The target is a DUF2116 family Zn-ribbon domain-containing protein from Bacteroidota.

Target sequence: MEPKTCLHCSKELVGRADKKFCDNQCRNEYNNTQNGTSNNYIRKVNRIIKMNRNILAELTPKDKSIKVTQKELTKLGFSFEYFTNTYTTKAEKTYFFCYEYGYLDLGSNYFALVYNKSYFEEK

Starting nanobody, numbered sequentially along the chain: EVQLQASGGGLVQAGGSLRLSCAASRSFDYNEALGWYRQAPGKQRELVASILPADYTDYPDSVKGRFAISRDNAENTVYLQMNSLKPEDTAVYYCNTESFFGSSFWGQGTQVTVSS

The predicted pose of the binder on its target:
Amino acid sequence: MEPKTCLHCSKELVGRADKKFCDNQCRNEYNNTQNGTSNNYIRKVNRIIKMNRNILAELTPKDKSIKVTQKELTKLGFSFEYFTNTYTTKAEKTYFFCYEYGYLDLGSNYFALVYNKSYFEEK
Amino acid sequence: EVQLQASGGGLVQAGGSLRLSCAASRSFDYNEALGWYRQAPGKQRELVASILPADYTDYPDSVKGRFAISRDNAENTVYLQMNSLKPEDTAVYYCNTESFFGSSFWGQGTQVTVSS
């Protein structure tokens, strides 16, 4: 007969047949461990997107668009792998946004940087 | 909202030139996408010129080298210079503005007819 053991601490359980944890502390620690790996990746990606947004914000005036090279962006640590969302124009040009700042591939390793002045507006 | 008025169309012989104008009721936002489109009878509307941020322009291969888009911010006007016109360029031409994640506005069309 195998003893029933706590999923978190492996101590033998006493009580109901469907009991899985010694107490609420073991349950909470087990759940935190199970979620920890995915939460770490989520936080990593959030940091990258926030860094991207801060790079764009430093370069991009709010009252005009500018042109930069891909090399200028990557030297600052910009990652093209992550963004928050996109917008595709009727002319089939796709802007990538990191929150309120965006970038558009102009070809020949140039990007236009833009600011969405309506980002914080609610309707 | 913006009202757009396209003008400058007409009848021209093949090889000729026309300049279309699109006057807006307000200033263009520096980040608005500005463009010219055309629609021939029985065909879908297609892009012929656009202005991208940082004043980059884009054209499909069918008109590249023959058409040029420009704007005059003081006059709130977008232009399309059409050179070396071909009968295949016959269409109703429309101008358009578009904001990020927002409204898109079209002008009334202007007819361009290129005779052989």
């Amino acid at each position: 007969m195998e003893p029933k053991t706590c999923l978190h601490c492996s101590k033998e359980l006493v009580g109901r047949a469907d009991k899985k944890f010694c107490d609420n502390q073991c349950r909470n620690e087990y759940n935190n461990t199970q979620n920890g790996t995915s939460n770490n990746y989520i936080r990593k990606v959030n940091r990258i997107i926030k860094m991207n947004r801060n790079i764009l914000a430093e370069l991009t005036p709010k009252d005009k668009s500018i042109k930069v090279t891909q090399k200028e962006l990557t030297k600052l640590g910009f990652s093209f792998e992550y963004f928050t969302n996109t917008y595709t124009t009727k002319a089939e040009k796709t802007y990538f946004f990191c929150y309120e700042y965006g970038y558009l591939d102009l070809g020949s390793n140039y990007f236009a940087l833009v600011y969405n002045k309506s980002y914080f507006e609610e309707k | 909202e913006v009202q757009l008025q396209a003008s400058g169309g007409g009848l021209v012989q093949a090889g000729g030139s026309l300049r279309l104008s699109c006057a807006a009721s307000r200033s263009f936002d520096y980040n608005e996408a500005l463009g010219w489109y055309r629609q021939a009878p029985g065909k879908q509307r297609e892009l012929v010129a656009s202005i991208l941020p940082a004043d980059y322009t884009d054209y499909p291969d069918s008109v590249k080298g023959r058409f040029a888009i420009s704007r005059d911010n003081a006059e709130n006007t977008v232009y399309l210079q059409m050179n070396s016109l071909k009968p295949e360029d016959t269409a109703v031409y429309y101008c358009n503005t578009e904001s990020f994640f927002g409204s898109s506005f079209w002008g009334q069309g202007t007819q361009v007819t290129v005779s052989s």

The effect of each swap is inferred from a predicted structure, so contacts and outcomes alike are computed, not measured.

## Design 1: F101->L

In the binder's CDR3, F101 rests against target T86, Y87 and F97. Looking at F101->L, the predicted binding verdict is neutral, so the starting sequence remains the current lead. Leucine leaves that patch and only grazes target N116 and S118. New CDR2 contacts with target I66 and L106 may offset the loss.

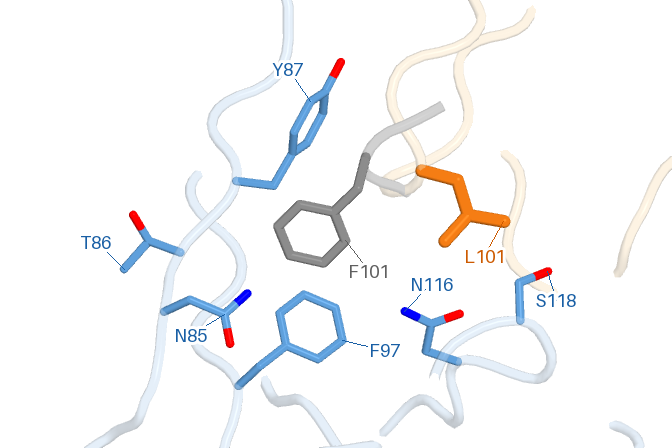
F101->L, with the old side chain in gray, the new in orange, and target residues including Y87, F97 and N116 in blue. Here and below, any dashes link polar atoms that lie close in one sampled model; the text goes by what most predictions agree on, which may be fewer bonds.

## Design 2: N31->F

N31, in CDR1, touches target V114 and hydrogen-bonds to the backbone of Y115. Swap in phenylalanine and the binder is expected to bind much like the current lead, which stays. The ring spreads across target K62, K64, S65, V114 and Y115, apparently replacing the hydrogen bond with packing of similar value.

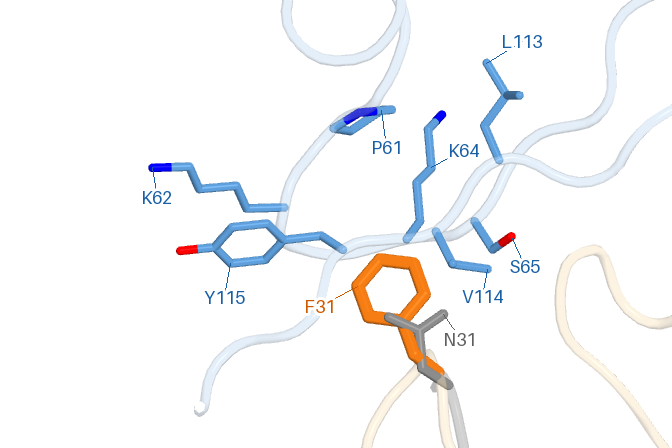
N31->F beside target K62, K64, S65, V114 and Y115.

## Design 3: Y56->F

Y56, in CDR2, lies against target L106. The Y56->F variant's predicted binding parallels the current lead's, and the swap is dropped. Phenylalanine keeps L106 and adds target K67, suggesting that the hydroxyl is dispensable.

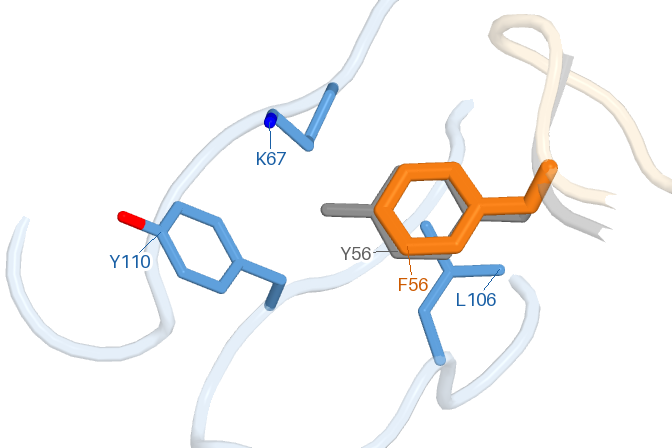
Y56->F near target K67 and L106.

## Design 4: L52->E

The CDR2 residue L52 contacts target K93 and L104. For L52->E, the computed verdict is favorable, and this design becomes the current lead. Glutamate keeps both contacts and adds a hydrogen bond to target Y95, while binder F101 gains target N85. The likely advantage is a side chain that packs with its stem and accepts a hydrogen bond at its tip.

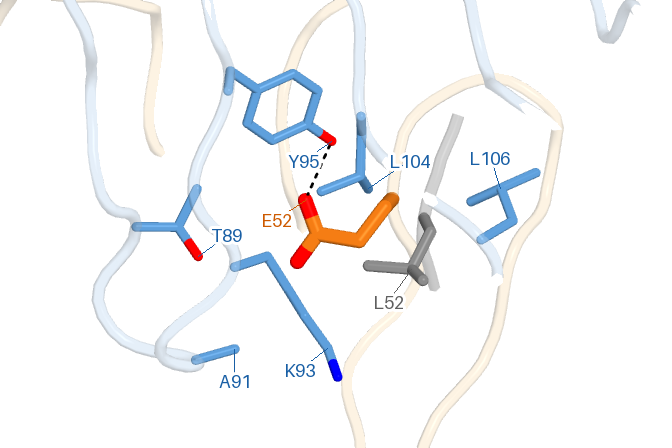
L52->E among target K93, Y95 and L104.

## Design 5: F101->L

With E52 in place, binder F101 covers target N85, T86, Y87 and F97. Swap in leucine now and the result is a weaker predicted binder, so F101 stays. Leucine again only brushes target N116 and S118, but this time no contacts appear elsewhere. That may explain why a previously tolerated swap now has a cost.

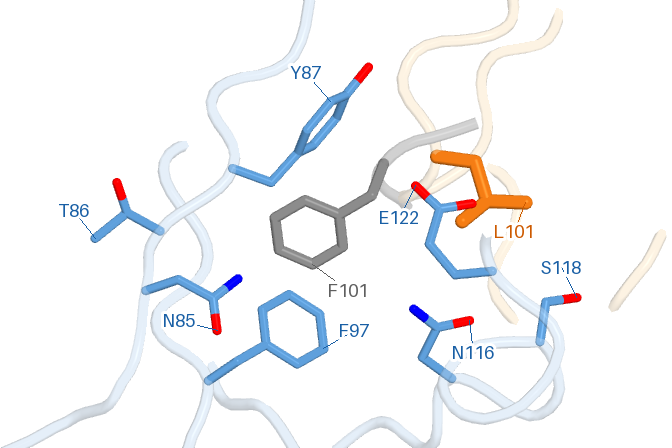
F101->L with target N85, T86, Y87, F97, N116 and S118.

## Design 6: S104->D

In CDR3, S104 hydrogen-bonds to target K90. The S104->D variant is modelled to match the current lead and is not kept. Aspartate forms a salt bridge with the same lysine, perhaps gaining little because a charged group is costlier to strip of water.

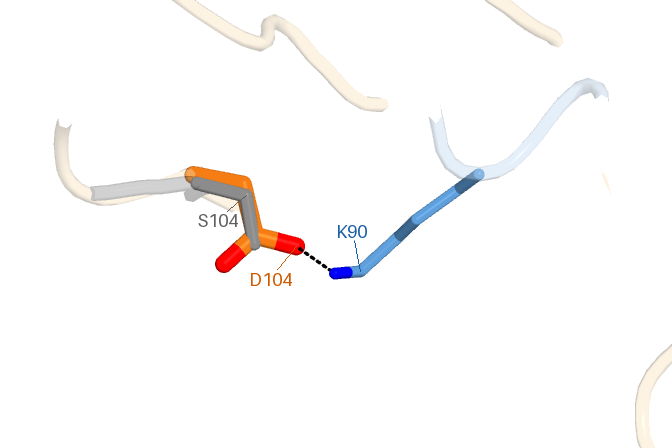
S104->D next to target K90.

## Design 7: N31->D

Binder N31 still touches target V114 and bonds to the Y115 backbone. Looking at N31->D, the predicted verdict is neutral, and the current lead is unchanged. Aspartate contacts target K117 and bonds to its backbone instead, in what looks like an even exchange.

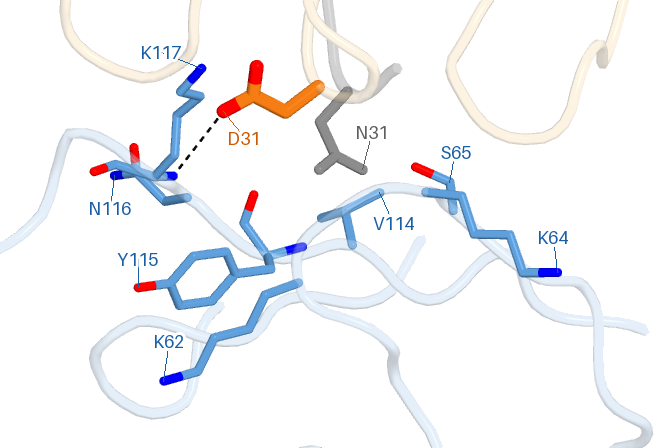
N31->D alongside target V114, Y115 and K117.

## Design 8: A54->R

The backbone of A54, in CDR2, hydrogen-bonds to target S65. Swap in arginine and the binder ends up weaker in the prediction, so alanine stays. R54 touches S65 but loses the bond, and binder N31 loses target V114. A long side chain probably disturbs the loop's close approach.

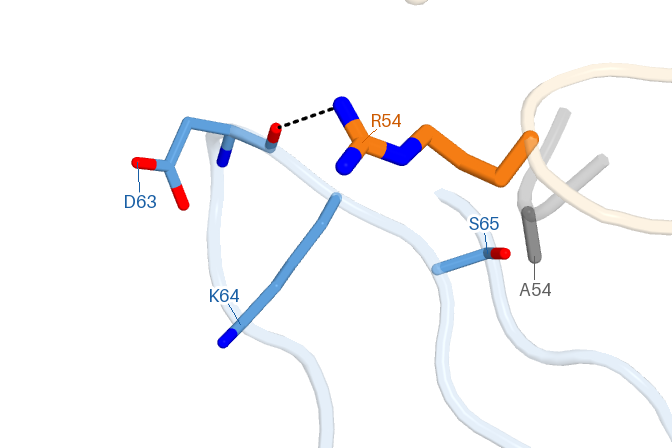
A54->R near target D63, K64 and S65, with the old binder overlaid on the new pose.

## Design 9: P53->M

P53, also in CDR2, sits against target Y95 and V114. The P53->M variant's predicted binding outperforms the current lead's, and the swap is carried forward. Methionine reaches target Y87, T89 and Y95, and its backbone hydrogen-bonds to Y95. Unlike proline, it has a backbone NH to donate, which may matter alongside its longer reach. Binder E52 also gains a bond to target T89, and N31 one to the target's K117 backbone.

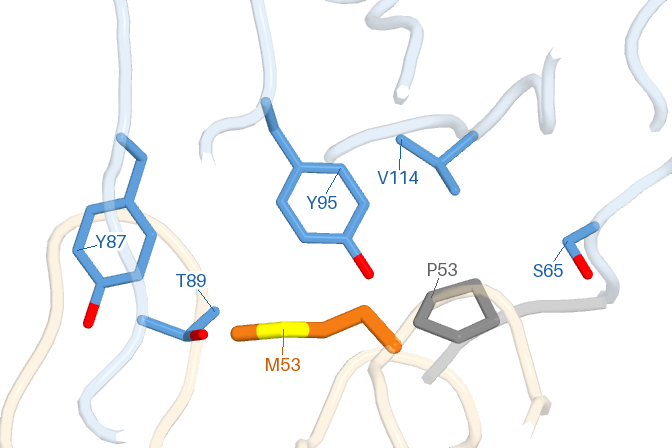
P53->M among target Y87, T89, Y95 and V114.

## Design 10: A54->V

Binder A54 now touches target Y95 and bonds through its backbone to both S65 and Y95. For A54->V, the computed verdict is unfavorable, and the swap is discarded. Valine keeps the S65 bond and meets target I66 and A112, but gives up Y95, while binder M53 loses target Y87 and T89. As with arginine, added bulk seems to unsettle neighboring contacts.

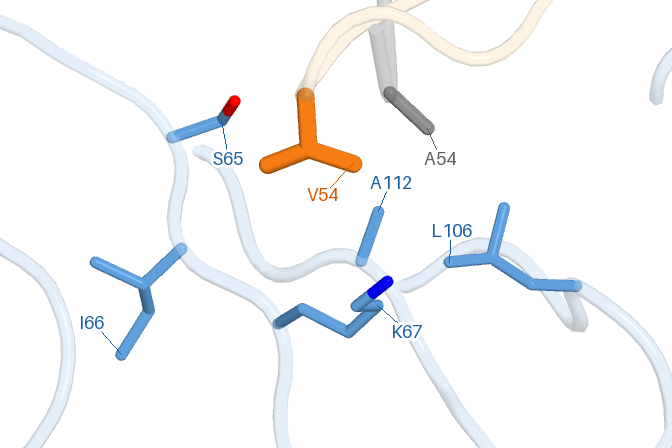
A54->V near target S65, I66 and A112, with the old binder overlaid on the new pose.

## Design 11: N31->A

Binder N31 now bonds to the backbone of target Y115 and K117. Swap in alanine and predicted binding becomes far weaker, so N31 stays. Alanine makes only glancing contact with Y115. Aspartate offered a substitute bond and phenylalanine broad packing, whereas a methyl group offers neither, which likely explains the difference.

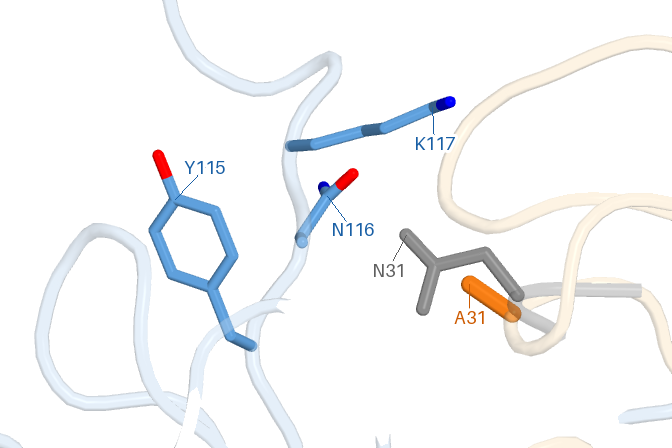
N31->A beside target Y115, N116 and K117.

## Design 12: N96->S

At the base of CDR3, N96 touches target K90. The N96->S variant is predicted to bind on a par with the current lead and is set aside. Serine hardly reaches K90, but binder E98 forms a salt bridge with that lysine, possibly compensating.

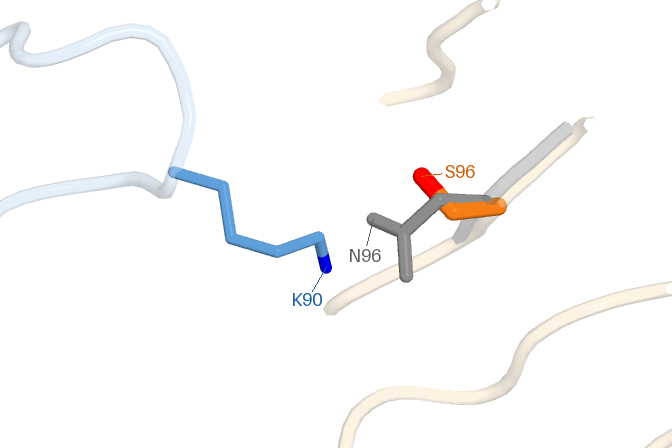
N96->S near target K90.

## Design 13: Y30->E, N96->Y, E98->S

Binder Y30 lies along target K62, D63 and K64, and N96 touches K90. Binder E98 contacts target T89 and hydrogen-bonds to Y87 and the K90 backbone. For the three swaps together, the predicted verdict is unfavorable, and none is kept.

E30 leaves its loop for a salt bridge with target K117, Y96 still touches K90, and S98 loses Y87. The lost loop and Y87 contacts are both plausible causes, but no single swap can be blamed.

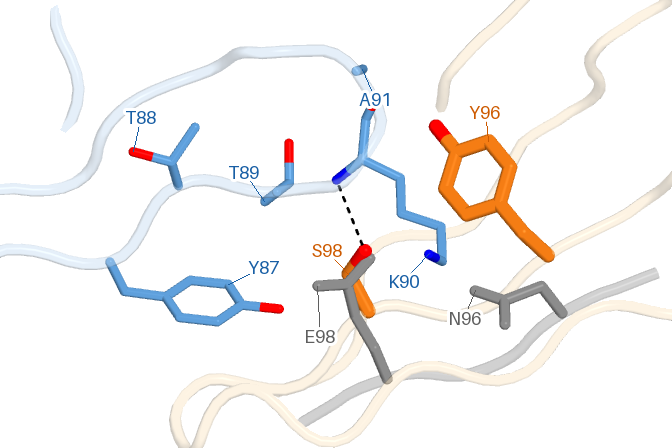
E98->S and N96->Y with target Y87, T89 and K90.

## Design 14: D29->Q, E52->M, S99->Y

Binder D29 forms a salt bridge with target K117, E52 bonds to T89 and Y95, and the S99 backbone bonds to Y87. Swap in all three replacements and the binder is predicted to be far weaker, leaving the current lead in place.

Q29 and M52 still touch the target but lose those polar links, while Y99 bonds to the target's K117 backbone instead of Y87. The combined losses probably explain the decline, though their shares are unknown.

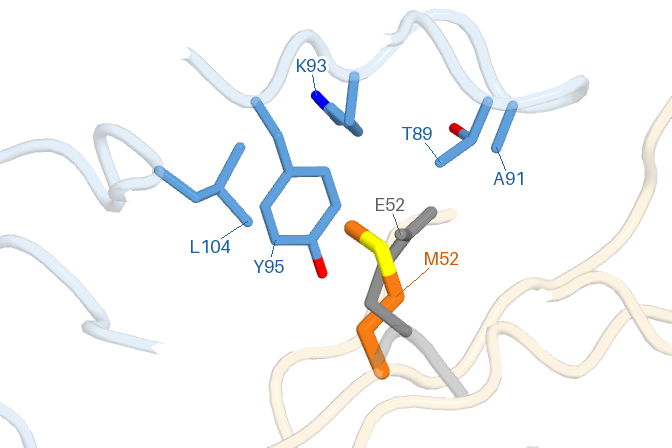
E52->M among target T89, K93, Y95 and L104.

## Design 15: F100->N

In CDR3, F100 nestles among target Y87, Y95, F97, V114 and N116. The F100->N variant's computed binding falls far below the current lead's, so phenylalanine stays. Asparagine touches only target S118, and binder N31 loses both bonds to the target backbone. A small polar group seems unable to replace the ring on this largely aromatic patch.

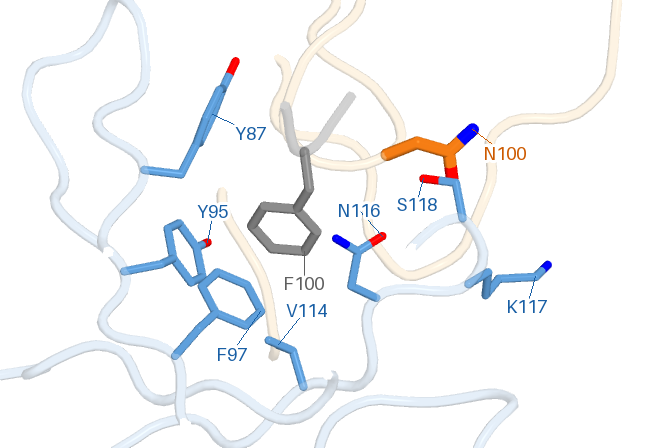
F100->N with target Y87, Y95, F97, V114 and S118.

## Design 16: N31->G, A54->T, D58->R

Binder N31 bonds to the backbone at target Y115 and K117, A54 bonds to S65 and Y95, and D58 in CDR2 forms a salt bridge with K93. Looking at this combination, the predicted verdict is strongly unfavorable, and it is discarded.

No reliable bound arrangement emerges, so the new contacts are unknown. Removing the side chain at 31, adding bulk at 54 and placing a positive charge near target K93 could each contribute.

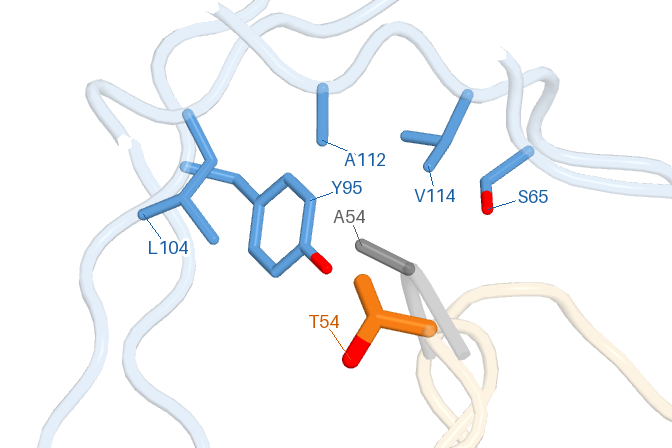
A54->T with target S65, Y95, A112 and V114.

## Design 17: N31->D, D58->V, S103->R

Binder N31 and D58 hold the contacts just described, while S103 in CDR3 has no steady partner. Swap in these three residues and the binder ends up stronger in the prediction, becoming the current lead.

D31 keeps the bond to the target's K117 backbone, V58 touches K93 without a salt bridge, and R103 makes no stable contact. Binder Y30 gains target V114, Y115 and K117, which may help. The contacts do not fully explain the gain, and N31->D alone was neutral in an earlier background, so no one swap earns the credit.

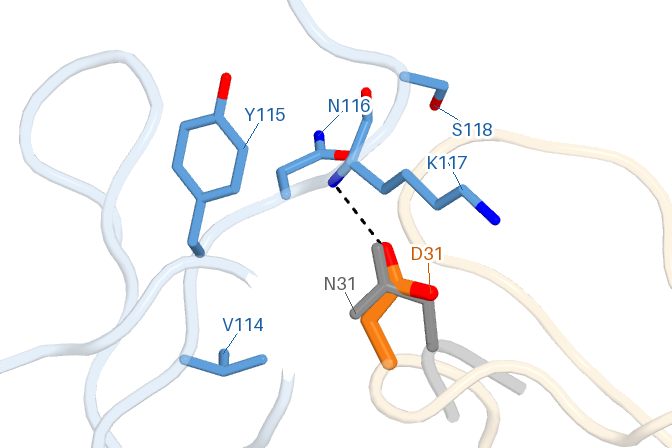
N31->D beside target Y115, N116 and K117.

## What the target wants

Design 17 is the best overall, with a confidently modelled interface and far better predicted binding than the start. It carries N31->D, L52->E, P53->M, D58->V and S103->R.

Final sequence: EVQLQASGGGLVQAGGSLRLSCAASRSFDYDEALGWYRQAPGKQRELVASIEMADYTVYPDSVKGRFAISRDNAENTVYLQMNSLKPEDTAVYYCNTESFFGRSFWGQGTQVTVSS

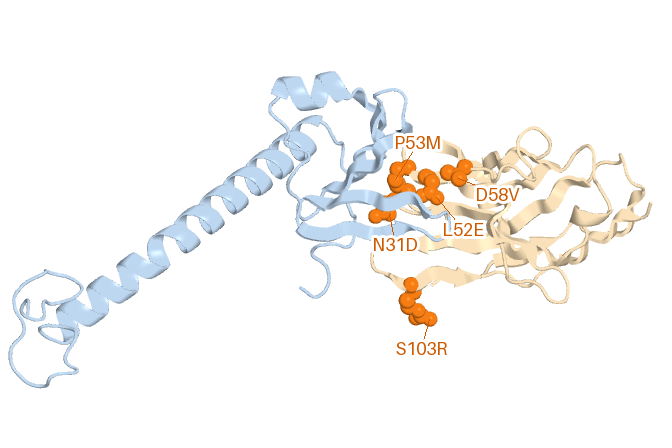
The final complex, with the target in pale blue, the binder in pale orange, and side chains that differ from the start as orange spheres.

The predictions favor aromatic rings at binder positions 100 and 101, covering the target's strand surface around Y87 and F97. In CDR2, they favor glutamate at 52 to bond with target T89 and Y95, methionine at 53 for packing and a backbone bond to Y95, and a small residue at 54.

Position 31 appears to need either a hydrogen bond to the target backbone at Y115 or K117, or broad packing nearby. Binder D29, Y30 and E98 keep their links to target K117, the K62 loop and Y87, respectively, although none is tested alone. Positions 56, 96 and 104 tolerate the modest swaps tried.

The predictions argue against a small polar residue at 100, alanine at 31 and extra bulk at 54. Nor do they reward every salt bridge: adding one to target K90 brings no clear gain, and the best design does without the one to K93.